A tryptophan, its broad ring set beside a phenylalanine on a helix, marks this site on the DUF1257 domain-containing protein from Microcystis.

Target sequence: MQNKRGGGGHFSVLTTKITDTEILVKSLQDLGIIVKREADVRGGSNGQRVRADIVAVLEGDYDLGWSRNGEGTFDLIVVFWGVAKKHNSTELINSINAKYAVNKTLKEIKERGLN

Our starting minibinder, 83 residues long: MSEEQKEAVRKAVEKAKEEVKEKLSSYPPSMSGDIEAILEENSRKLDELEASAENYSDDEVEDKIDFLMGDALKAAFLKQQQQ

Co-folded model of the target and the binder:
């Protein structure tokens, strides 16, 4: 996992196993999270933002972002301490990943049943 | 660096250690060894920053403390993903 720090905030960029854009969006929406596409990820009080393909708009001044990488998965973009100010960052990220896994499994079952 | 500035940095470092410990307290007991190691390394880095704080502006120290708190949270998250 390659860490990248841009100017403004301390963004971490972490490779994930997420591959399906629409399942990711559905999973965020199932959790009641506002989703933006092709938007800035808010990263702190200095107003600097990084763009991402999918953005989870969170309470507070910090968002989560996902951007597709060259390997066909999404990288997670996050300022861990920033998100931690209003959320349990680990529980939130784990909840998103769990919802994604359930939704992906349901889609795969449906697709296999149609074959 | 004034004695007031030194005390402010000391207090900020102590608060950062407490906040990181609190944020990492929700990890399962099976990870307690990993969490302890992360907290020890984080505390060492914060102490090192405090010891070198006169080399930085107040804003730089605050930024470095924020980075170190985030670094500990990231390390714990990544460790959990390996389980």
């Amino acid at each position: 996992m390659q860490n990248k720090r841009g100017g403004g905030g301390h963004f971490s960029v972490l490779t994930t196993k997420i591959t399906d854009t629409e399942i990711l969006v559905k999973s965020l929406q199932d959790l009641g999270i506002i989703v933006k596409r092709e938007a800035d990820v808010r990263g702190g009080s200095n107003g600097q933002r990084v763009r991402a393909d999918i953005v989870a708009v969170l309470e507070g001044d910090y968002d989560l972002g996902w951007s597709r990488n060259g390997e066909g998965t999404f990288d997670l973009i996050v300022v861990f301490w920033g998100v931690a100010k209003k959320h349990n960052s680990t529980e939130l990220i784990n909840s998103i990943n769990a919802k994604y896994a359930v939704n992906k499994t349901l889609k795969e079952i449906k697709e296999r049943g149609l074959n | 660096m004034s004695e007031e500035q030194k005390e402010a940095v000391r207090k900020a470092v102590e608060k950062a250690k407490e906040e990181v410990k609190e944020k990492l307290s929700s990890y399962p007991p099976s990870m307690s060894g990993d969490i302890e190691a992360i907290l020890e390394e984080n505390s060492r880095k914060l102490d090192e920053l405090e010891a070198s704080a006169e080399n930085y502006s107040d804003d730089e120290v605050e930024d470095k403390i924020d980075f170190l708190m985030g670094d500990a949270l990231k390390a714990a998250f990544l460790k959990q993903q390996q389980q």

Every structure here is computed, and every change in binding is a prediction rather than a measurement.

At the start, the binder's third helix lies across target Phe80 and Trp81, reaching from His10 in a glycine-rich target loop, past a strand bearing Ser12 and Leu14, to target Asn94. All swaps are in the binder, and each mutant is built on and compared with the reference, the best design so far.

## Mutant 1

Problem: Do Lys23 to Glu and Leu78 to Ser loosen the binder's hold?

Solution: Yes, the predicted hold is greatly reduced, with no reliable placement. In the reference, Lys23 lies against target Trp81 and hydrogen-bonds to the backbone of target Ala84, while Leu78 meets target Leu14. Glutamate cannot donate that bond, and serine offers little nonpolar surface; either could matter.

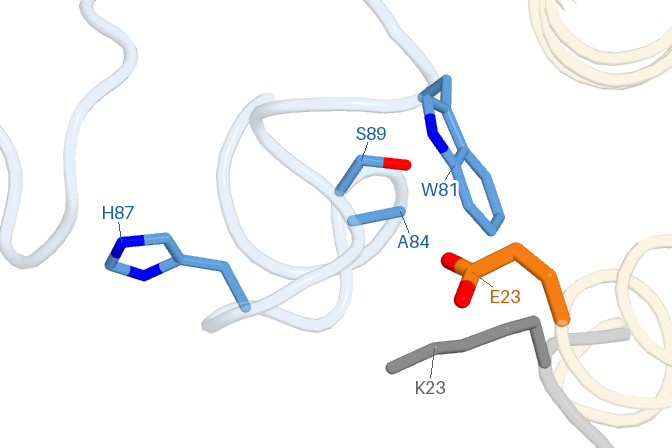
Lys23 to Glu near target Trp81 and Ala84, with the old side chain gray, the new orange and target residues blue. In every panel, a dashed line is a polar contact in that particular model; some don't hold up in repeat predictions, and the text doesn't count them.

## Mutant 2

Problem: Do Leu73 to Arg and Phe77 to His make a stronger binder?

Solution: No, it is predicted to be far weaker, and its position is uncertain. Leu73 normally covers target Phe80 and Trp81, and Phe77 nestles among target Leu14, Phe80, Thr90 and Ile93. This largely hydrophobic patch probably suits polar replacements poorly.

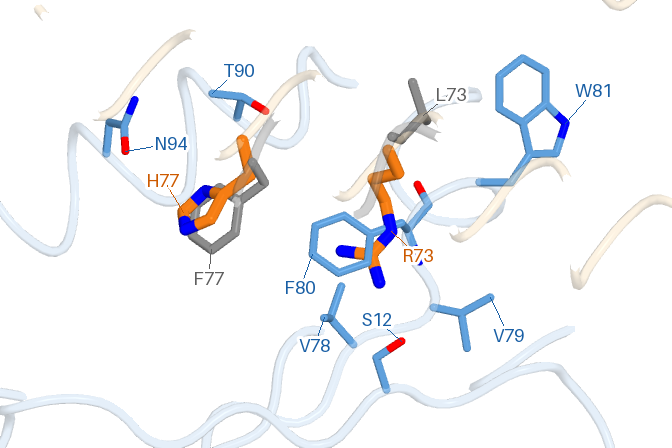
Leu73 to Arg and Phe77 to His, overlaid on the reference pose near target Phe80 and Trp81.

## Mutant 3

Problem: Does binding improve with Phe77 to Glu and Leu78 to Arg?

Solution: No, modelled binding declines steeply, leaving no trustworthy pose. Both original side chains touch target Leu14, and burying charges there would likely cost favorable interactions with water.

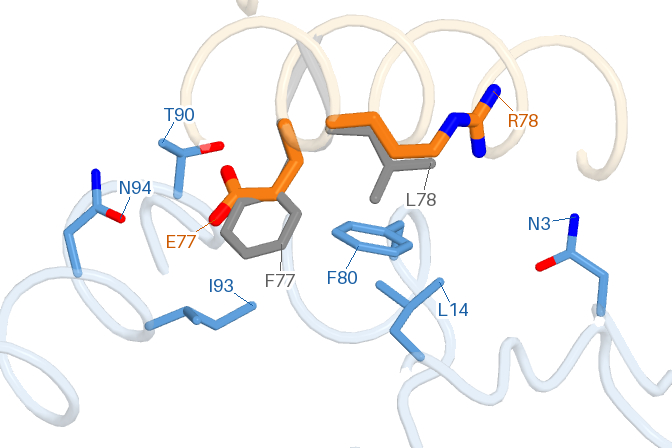
Phe77 to Glu and Leu78 to Arg, overlaid on the reference pose near target Leu14 and Phe80.

## Mutant 4

Problem: With only Met69 to Phe and Gly70 to Gln, would binding stay the same?

Solution: No, it is expected to fall sharply. Met69 rests on target Trp81, and Gly70 just grazes target Phe80 and Trp81. Larger residues may crowd these rings, though there is no dependable structure to confirm it.

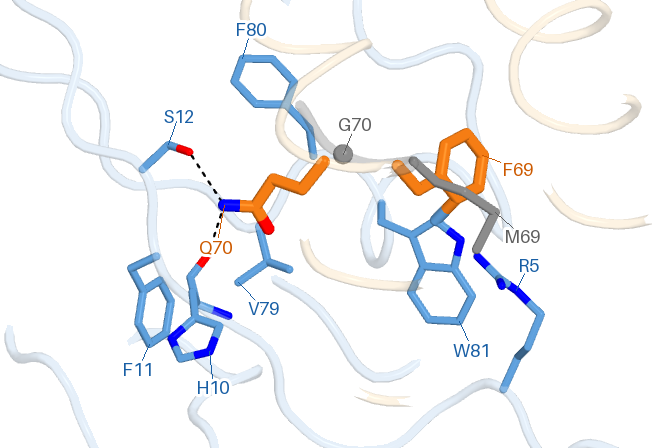
Met69 to Phe and Gly70 to Gln beside target Phe80 and Trp81.

## Mutant 5

Problem: Is the version with Glu19 to Val and Leu78 to Tyr a better binder?

Solution: No, it is computed to be much poorer and cannot be placed reliably. Valine may be too short to reach target Trp81 as Glu19 does, and tyrosine may be too bulky for leucine's place against target Leu14.

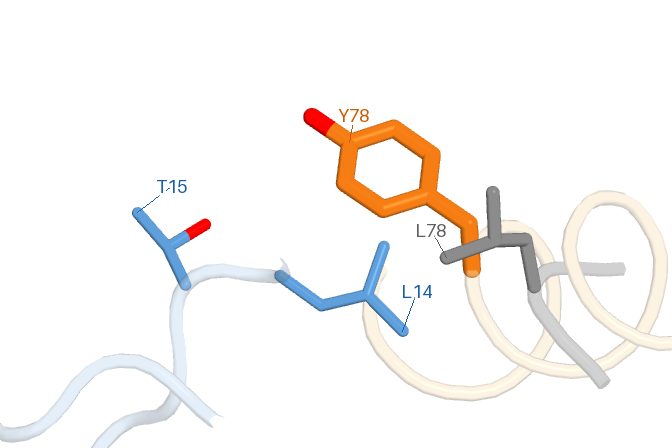
Leu78 to Tyr beside target Leu14 and Thr15.

## Mutant 6

Problem: What follows from Ser32 to Lys and Phe67 to Asp?

Solution: Improvement, the prediction says, and this mutant becomes the reference. Phe67 simply leans on target His10; Asp67 keeps that contact and hydrogen-bonds to the histidine's backbone. Binder Asp71 also gains a bond to that histidine and Asp66 settles against target Gly7, although Leu78 eases away from target Leu14.

A small hydrogen-bond acceptor plausibly suits the loop's exposed backbone. Position 32 makes no steady contact before or after, but the paired swaps prevent us from crediting Asp67 alone.

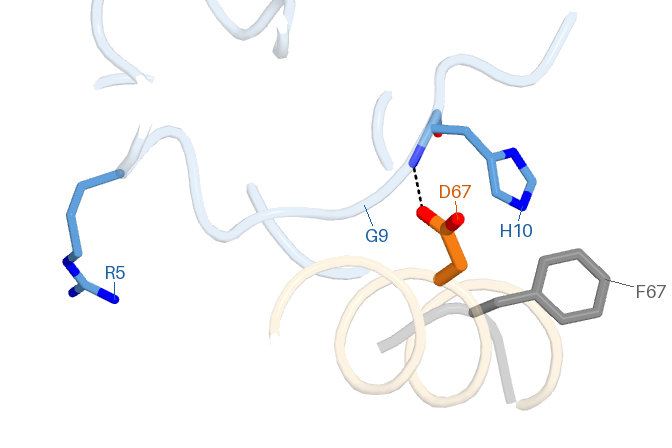
Phe67 to Asp beside target Arg5, Gly9 and His10.

## Mutant 7

Problem: Do Asp63 to Gln and Asp66 to Asn weaken the hold?

Solution: Yes, the modelled hold is reduced. Position 63 only brushes the target either way. Asn66 stays on target Gly7, bonds to its backbone and reaches target Trp81, while Leu78 regains target Leu14. These added contacts do not explain the decline; losing negative charge might.

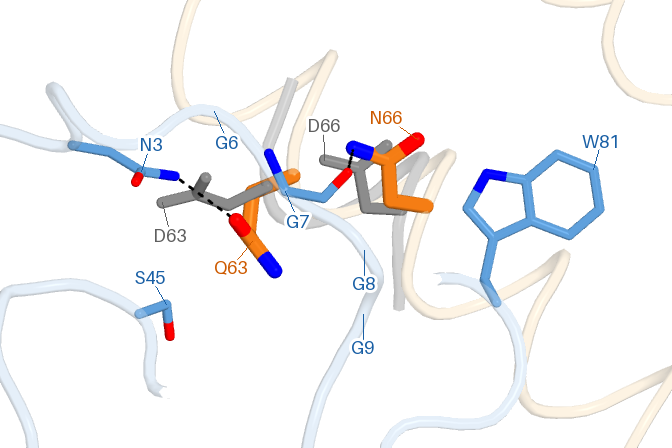
Asp63 to Gln and Asp66 to Asn near target Gly7, Ser45 and Trp81.

## Mutant 8

Problem: Is the mutant with Asp67 to Glu and Asp71 to Asn stronger than the reference?

Solution: No, it is predicted to be weaker. Both positions lose their hydrogen bonds to target His10, though Glu67 still touches it, and Asp66 leaves target Gly7. Binder Asp63 picks up bonds to the histidine, apparently without compensating. Both length and charge may matter along this loop.

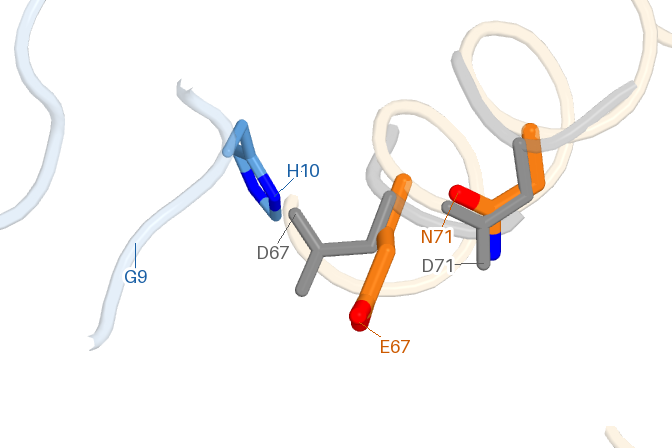
Asp67 to Glu and Asp71 to Asn beside target Gly9 and His10.

## Mutant 9

Problem: Compared with the reference, do Gln80 to Asp and Gln81 to Glu improve binding?

Solution: No, computed binding declines. Both glutamines hydrogen-bond to target Asn94; Asp80 keeps its bond, but Glu81 merely skims target Asn97. Elsewhere, Asp66 gains a backbone bond with target Gly8, and Asp67 a salt bridge with target Arg5. The decline despite these gains suggests that amides, which both donate and accept hydrogen bonds, suit this end better.

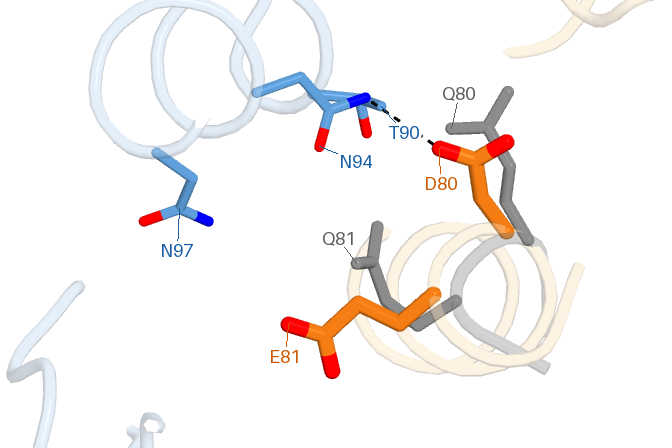
Gln80 to Asp and Gln81 to Glu near target Asn94 and Asn97.

## Mutant 10

Problem: If Lys74 to Leu and Leu78 to Ile were the only differences, would binding hold steady?

Solution: No, predicted binding drops greatly, and no clear pose emerges. Lys74 lies along target Ser12 and Phe80, while Leu78 only grazes target Leu14. Branched leucine may lack the reach and polar tip that position 74 needs, though isoleucine could contribute.

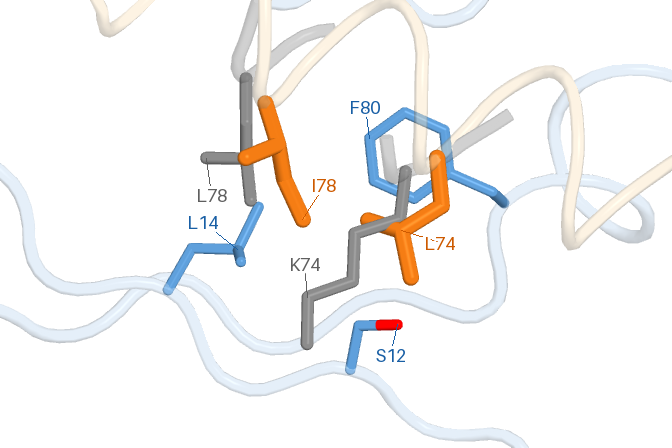
Lys74 to Leu and Leu78 to Ile beside target Ser12, Leu14 and Phe80.

## Mutant 11

Problem: Do Leu73 to Ala and Lys74 to Asn give us a better binder?

Solution: No, a far poorer one is expected, with its placement unresolved. Both swaps shorten side chains that rest on target Phe80, and alanine would probably also give up leucine's contact with target Trp81.

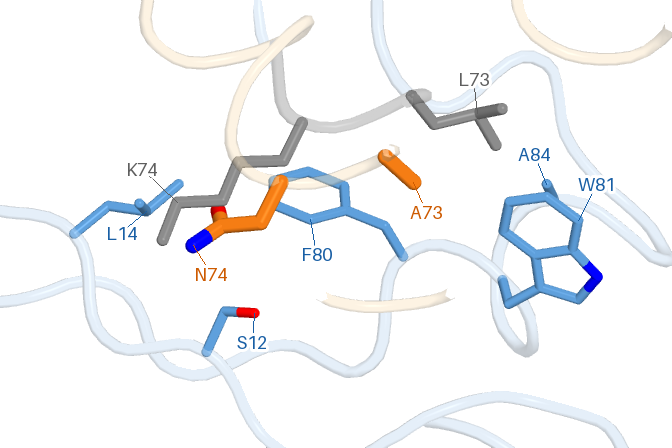
Leu73 to Ala and Lys74 to Asn near target Ser12, Phe80 and Trp81.

## Mutant 12

Problem: What verdict describes the effect of Asp63 to Asn and Phe77 to Arg?

Solution: Decline, and a large one in the prediction, with no settled pose. Asp63 hardly meets target Asn46, so suspicion falls mainly on putting a charge where Phe77 fits among target Leu14, Phe80 and Ile93.

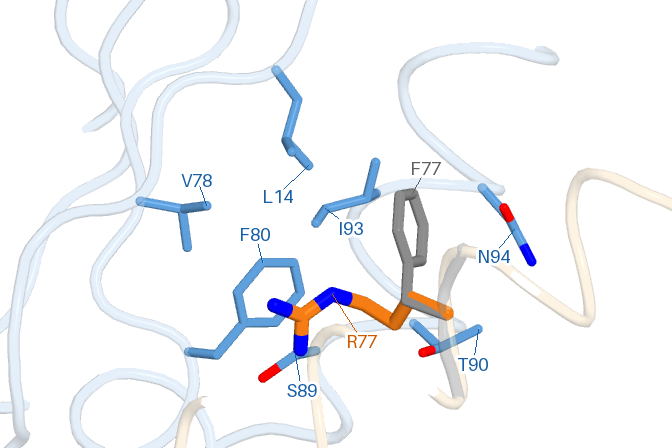
Phe77 to Arg, overlaid on the reference pose near target Leu14, Phe80 and Ile93.

## Mutant 13

Problem: Do Tyr27 to Leu and Asp66 to Glu reduce the binder's grip?

Solution: Yes, the computed grip is much reduced. Tyr27 presses on target Thr90 and hydrogen-bonds to it; leucine, with no hydroxyl, scarcely reaches it. Position 66 shifts from target Gly7 to Trp81, and Asp67 adds a bond to target His10. The lost tyrosine contacts may be costly, but neither swap is tested alone.

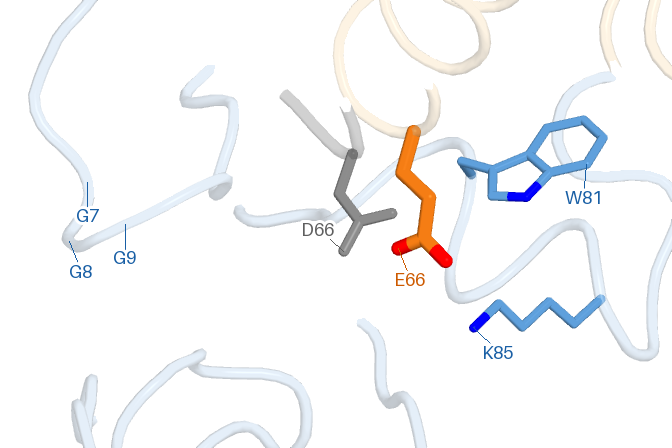
Asp66 to Glu near target Gly7 and Trp81.

## Mutant 14

Problem: Is the binder stronger with Ala8 to Arg and Lys74 to Glu?

Solution: Yes, it is predicted to be stronger, and it becomes the reference. Where lysine only rests against target Ser12, Glu74 hydrogen-bonds to it, while keeping target Phe80 and adding target Leu14. Binder Asp66 also gains a bond to target Trp81.

Glutamate seems to match this mixed surface, offering a carboxylate to the hydroxyl and a carbon stem to the hydrophobic neighbors. Neither residue at position 8 contacts the target steadily, though an indirect contribution remains possible.

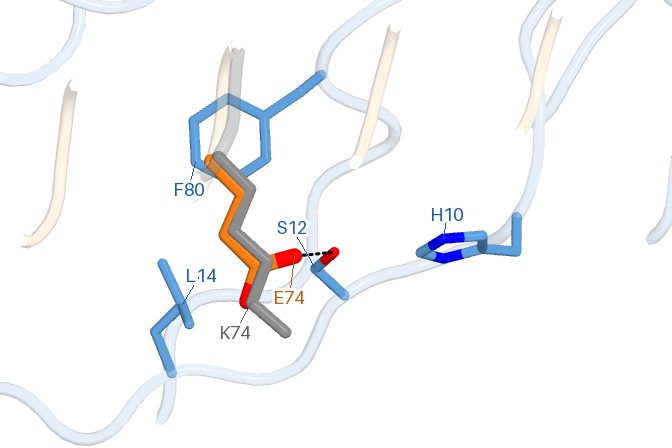
Lys74 to Glu beside target Ser12, Leu14 and Phe80.

## Mutant 15

Problem: Does binding improve on the reference with Asp59 to Glu and Asp66 to Glu?

Solution: No, modelled binding declines. Asp59 only brushes target Gln2 and Asn3, whereas Glu59 forms a salt bridge with target Arg5. Glu66 pairs with target Lys85 and bonds to the backbone of target Gly8, but loses aspartate's hydrogen bond to target Trp81. That loss may matter, although the contacts alone do not explain the result.

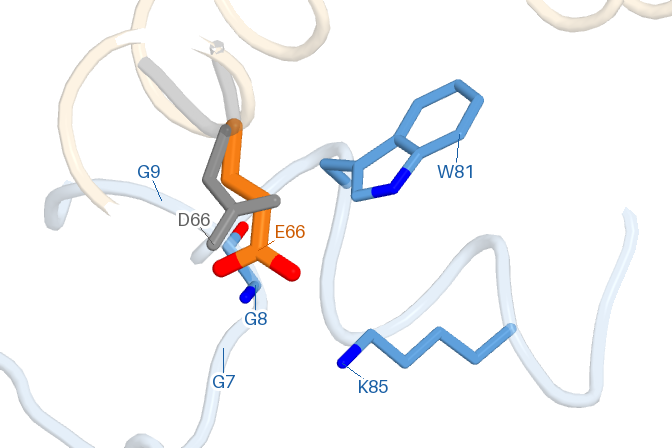
Asp66 to Glu near target Gly8, Trp81 and Lys85.

## Mutant 16

Problem: Would binding be unchanged by Asp66 to Tyr and Gly70 to Ala?

Solution: No, it is expected to decrease greatly. The modelled binder sits differently, with both positions leaving target Trp81: Tyr66 lies on target Lys110 and Leu114, and Ala70 skims target Val102 and Leu106. Perhaps the original arrangement has no room for the added bulk.

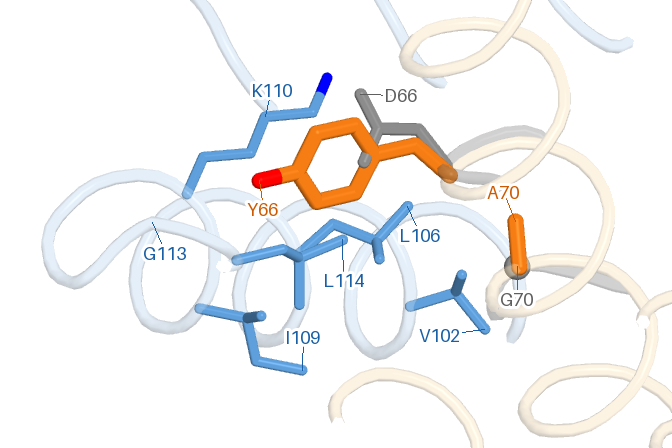
Asp66 to Tyr and Gly70 to Ala, with the reference overlaid on the mutant's pose near target Leu106, Lys110 and Leu114.

## Mutant 17

Problem: Is the version with Gly70 to Arg and Leu73 to Asn the better binder?

Solution: No, it is predicted to be far poorer, without a convincing pose. Both positions face target Phe80 and Trp81. Arginine probably crowds the rings that glycine lets approach, while asparagine removes leucine's hydrophobic cover.

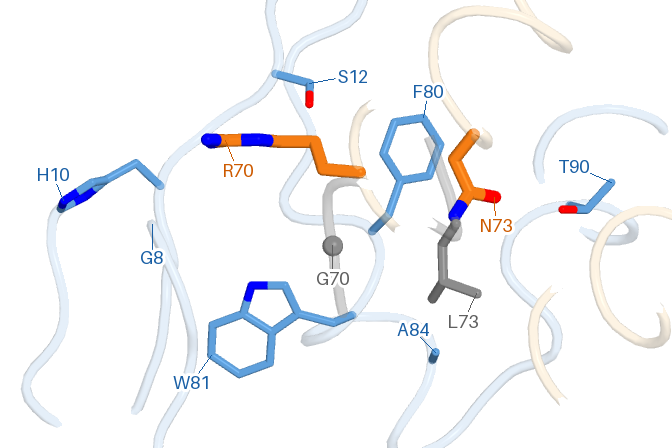
Gly70 to Arg and Leu73 to Asn beside target Phe80 and Trp81.

## What this target wants

The best design is mutant 14, predicted to bind far better than the start, with a confidently modelled interface. It carries Ala8 to Arg, Ser32 to Lys, Phe67 to Asp and Lys74 to Glu.

Final sequence: MSEEQKERVRKAVEKAKEEVKEKLSSYPPSMKGDIEAILEENSRKLDELEASAENYSDDEVEDKIDDLMGDALEAAFLKQQQQ

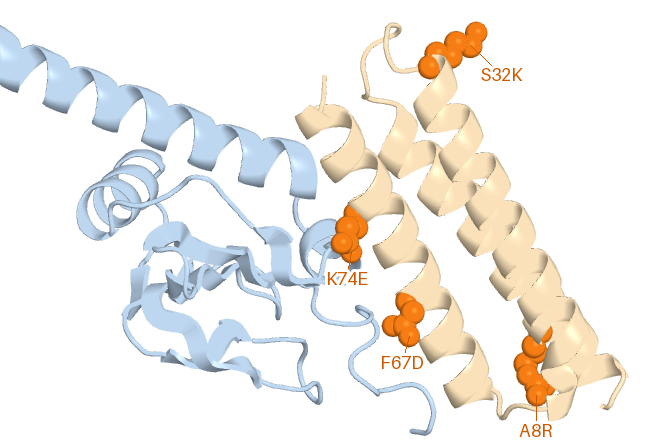
The final complex, with the target pale blue, the binder pale orange and side chains that differ from the start as orange spheres.

Because the swaps come in pairs, preferences at single positions are inferences. The predictions favor a hydrophobic center: binder Met69, Leu73, Phe77 and Leu78 over target Trp81, Phe80 and Leu14, with binder Gly70 leaving room for the rings.

Around it, they favor well-placed acids: Asp66 for target Trp81, Asp67 and Asp71 for target His10, and Glu74 for target Ser12. They also favor keeping Glu19 and Lys23 against target Trp81, Tyr27 on target Thr90, and Gln80 and Gln81 at target Asn94.

They disfavor polar or charged residues in the center, bulk at binder position 70, and lengthening or neutralizing the aspartates facing the loop, even when such swaps add contacts.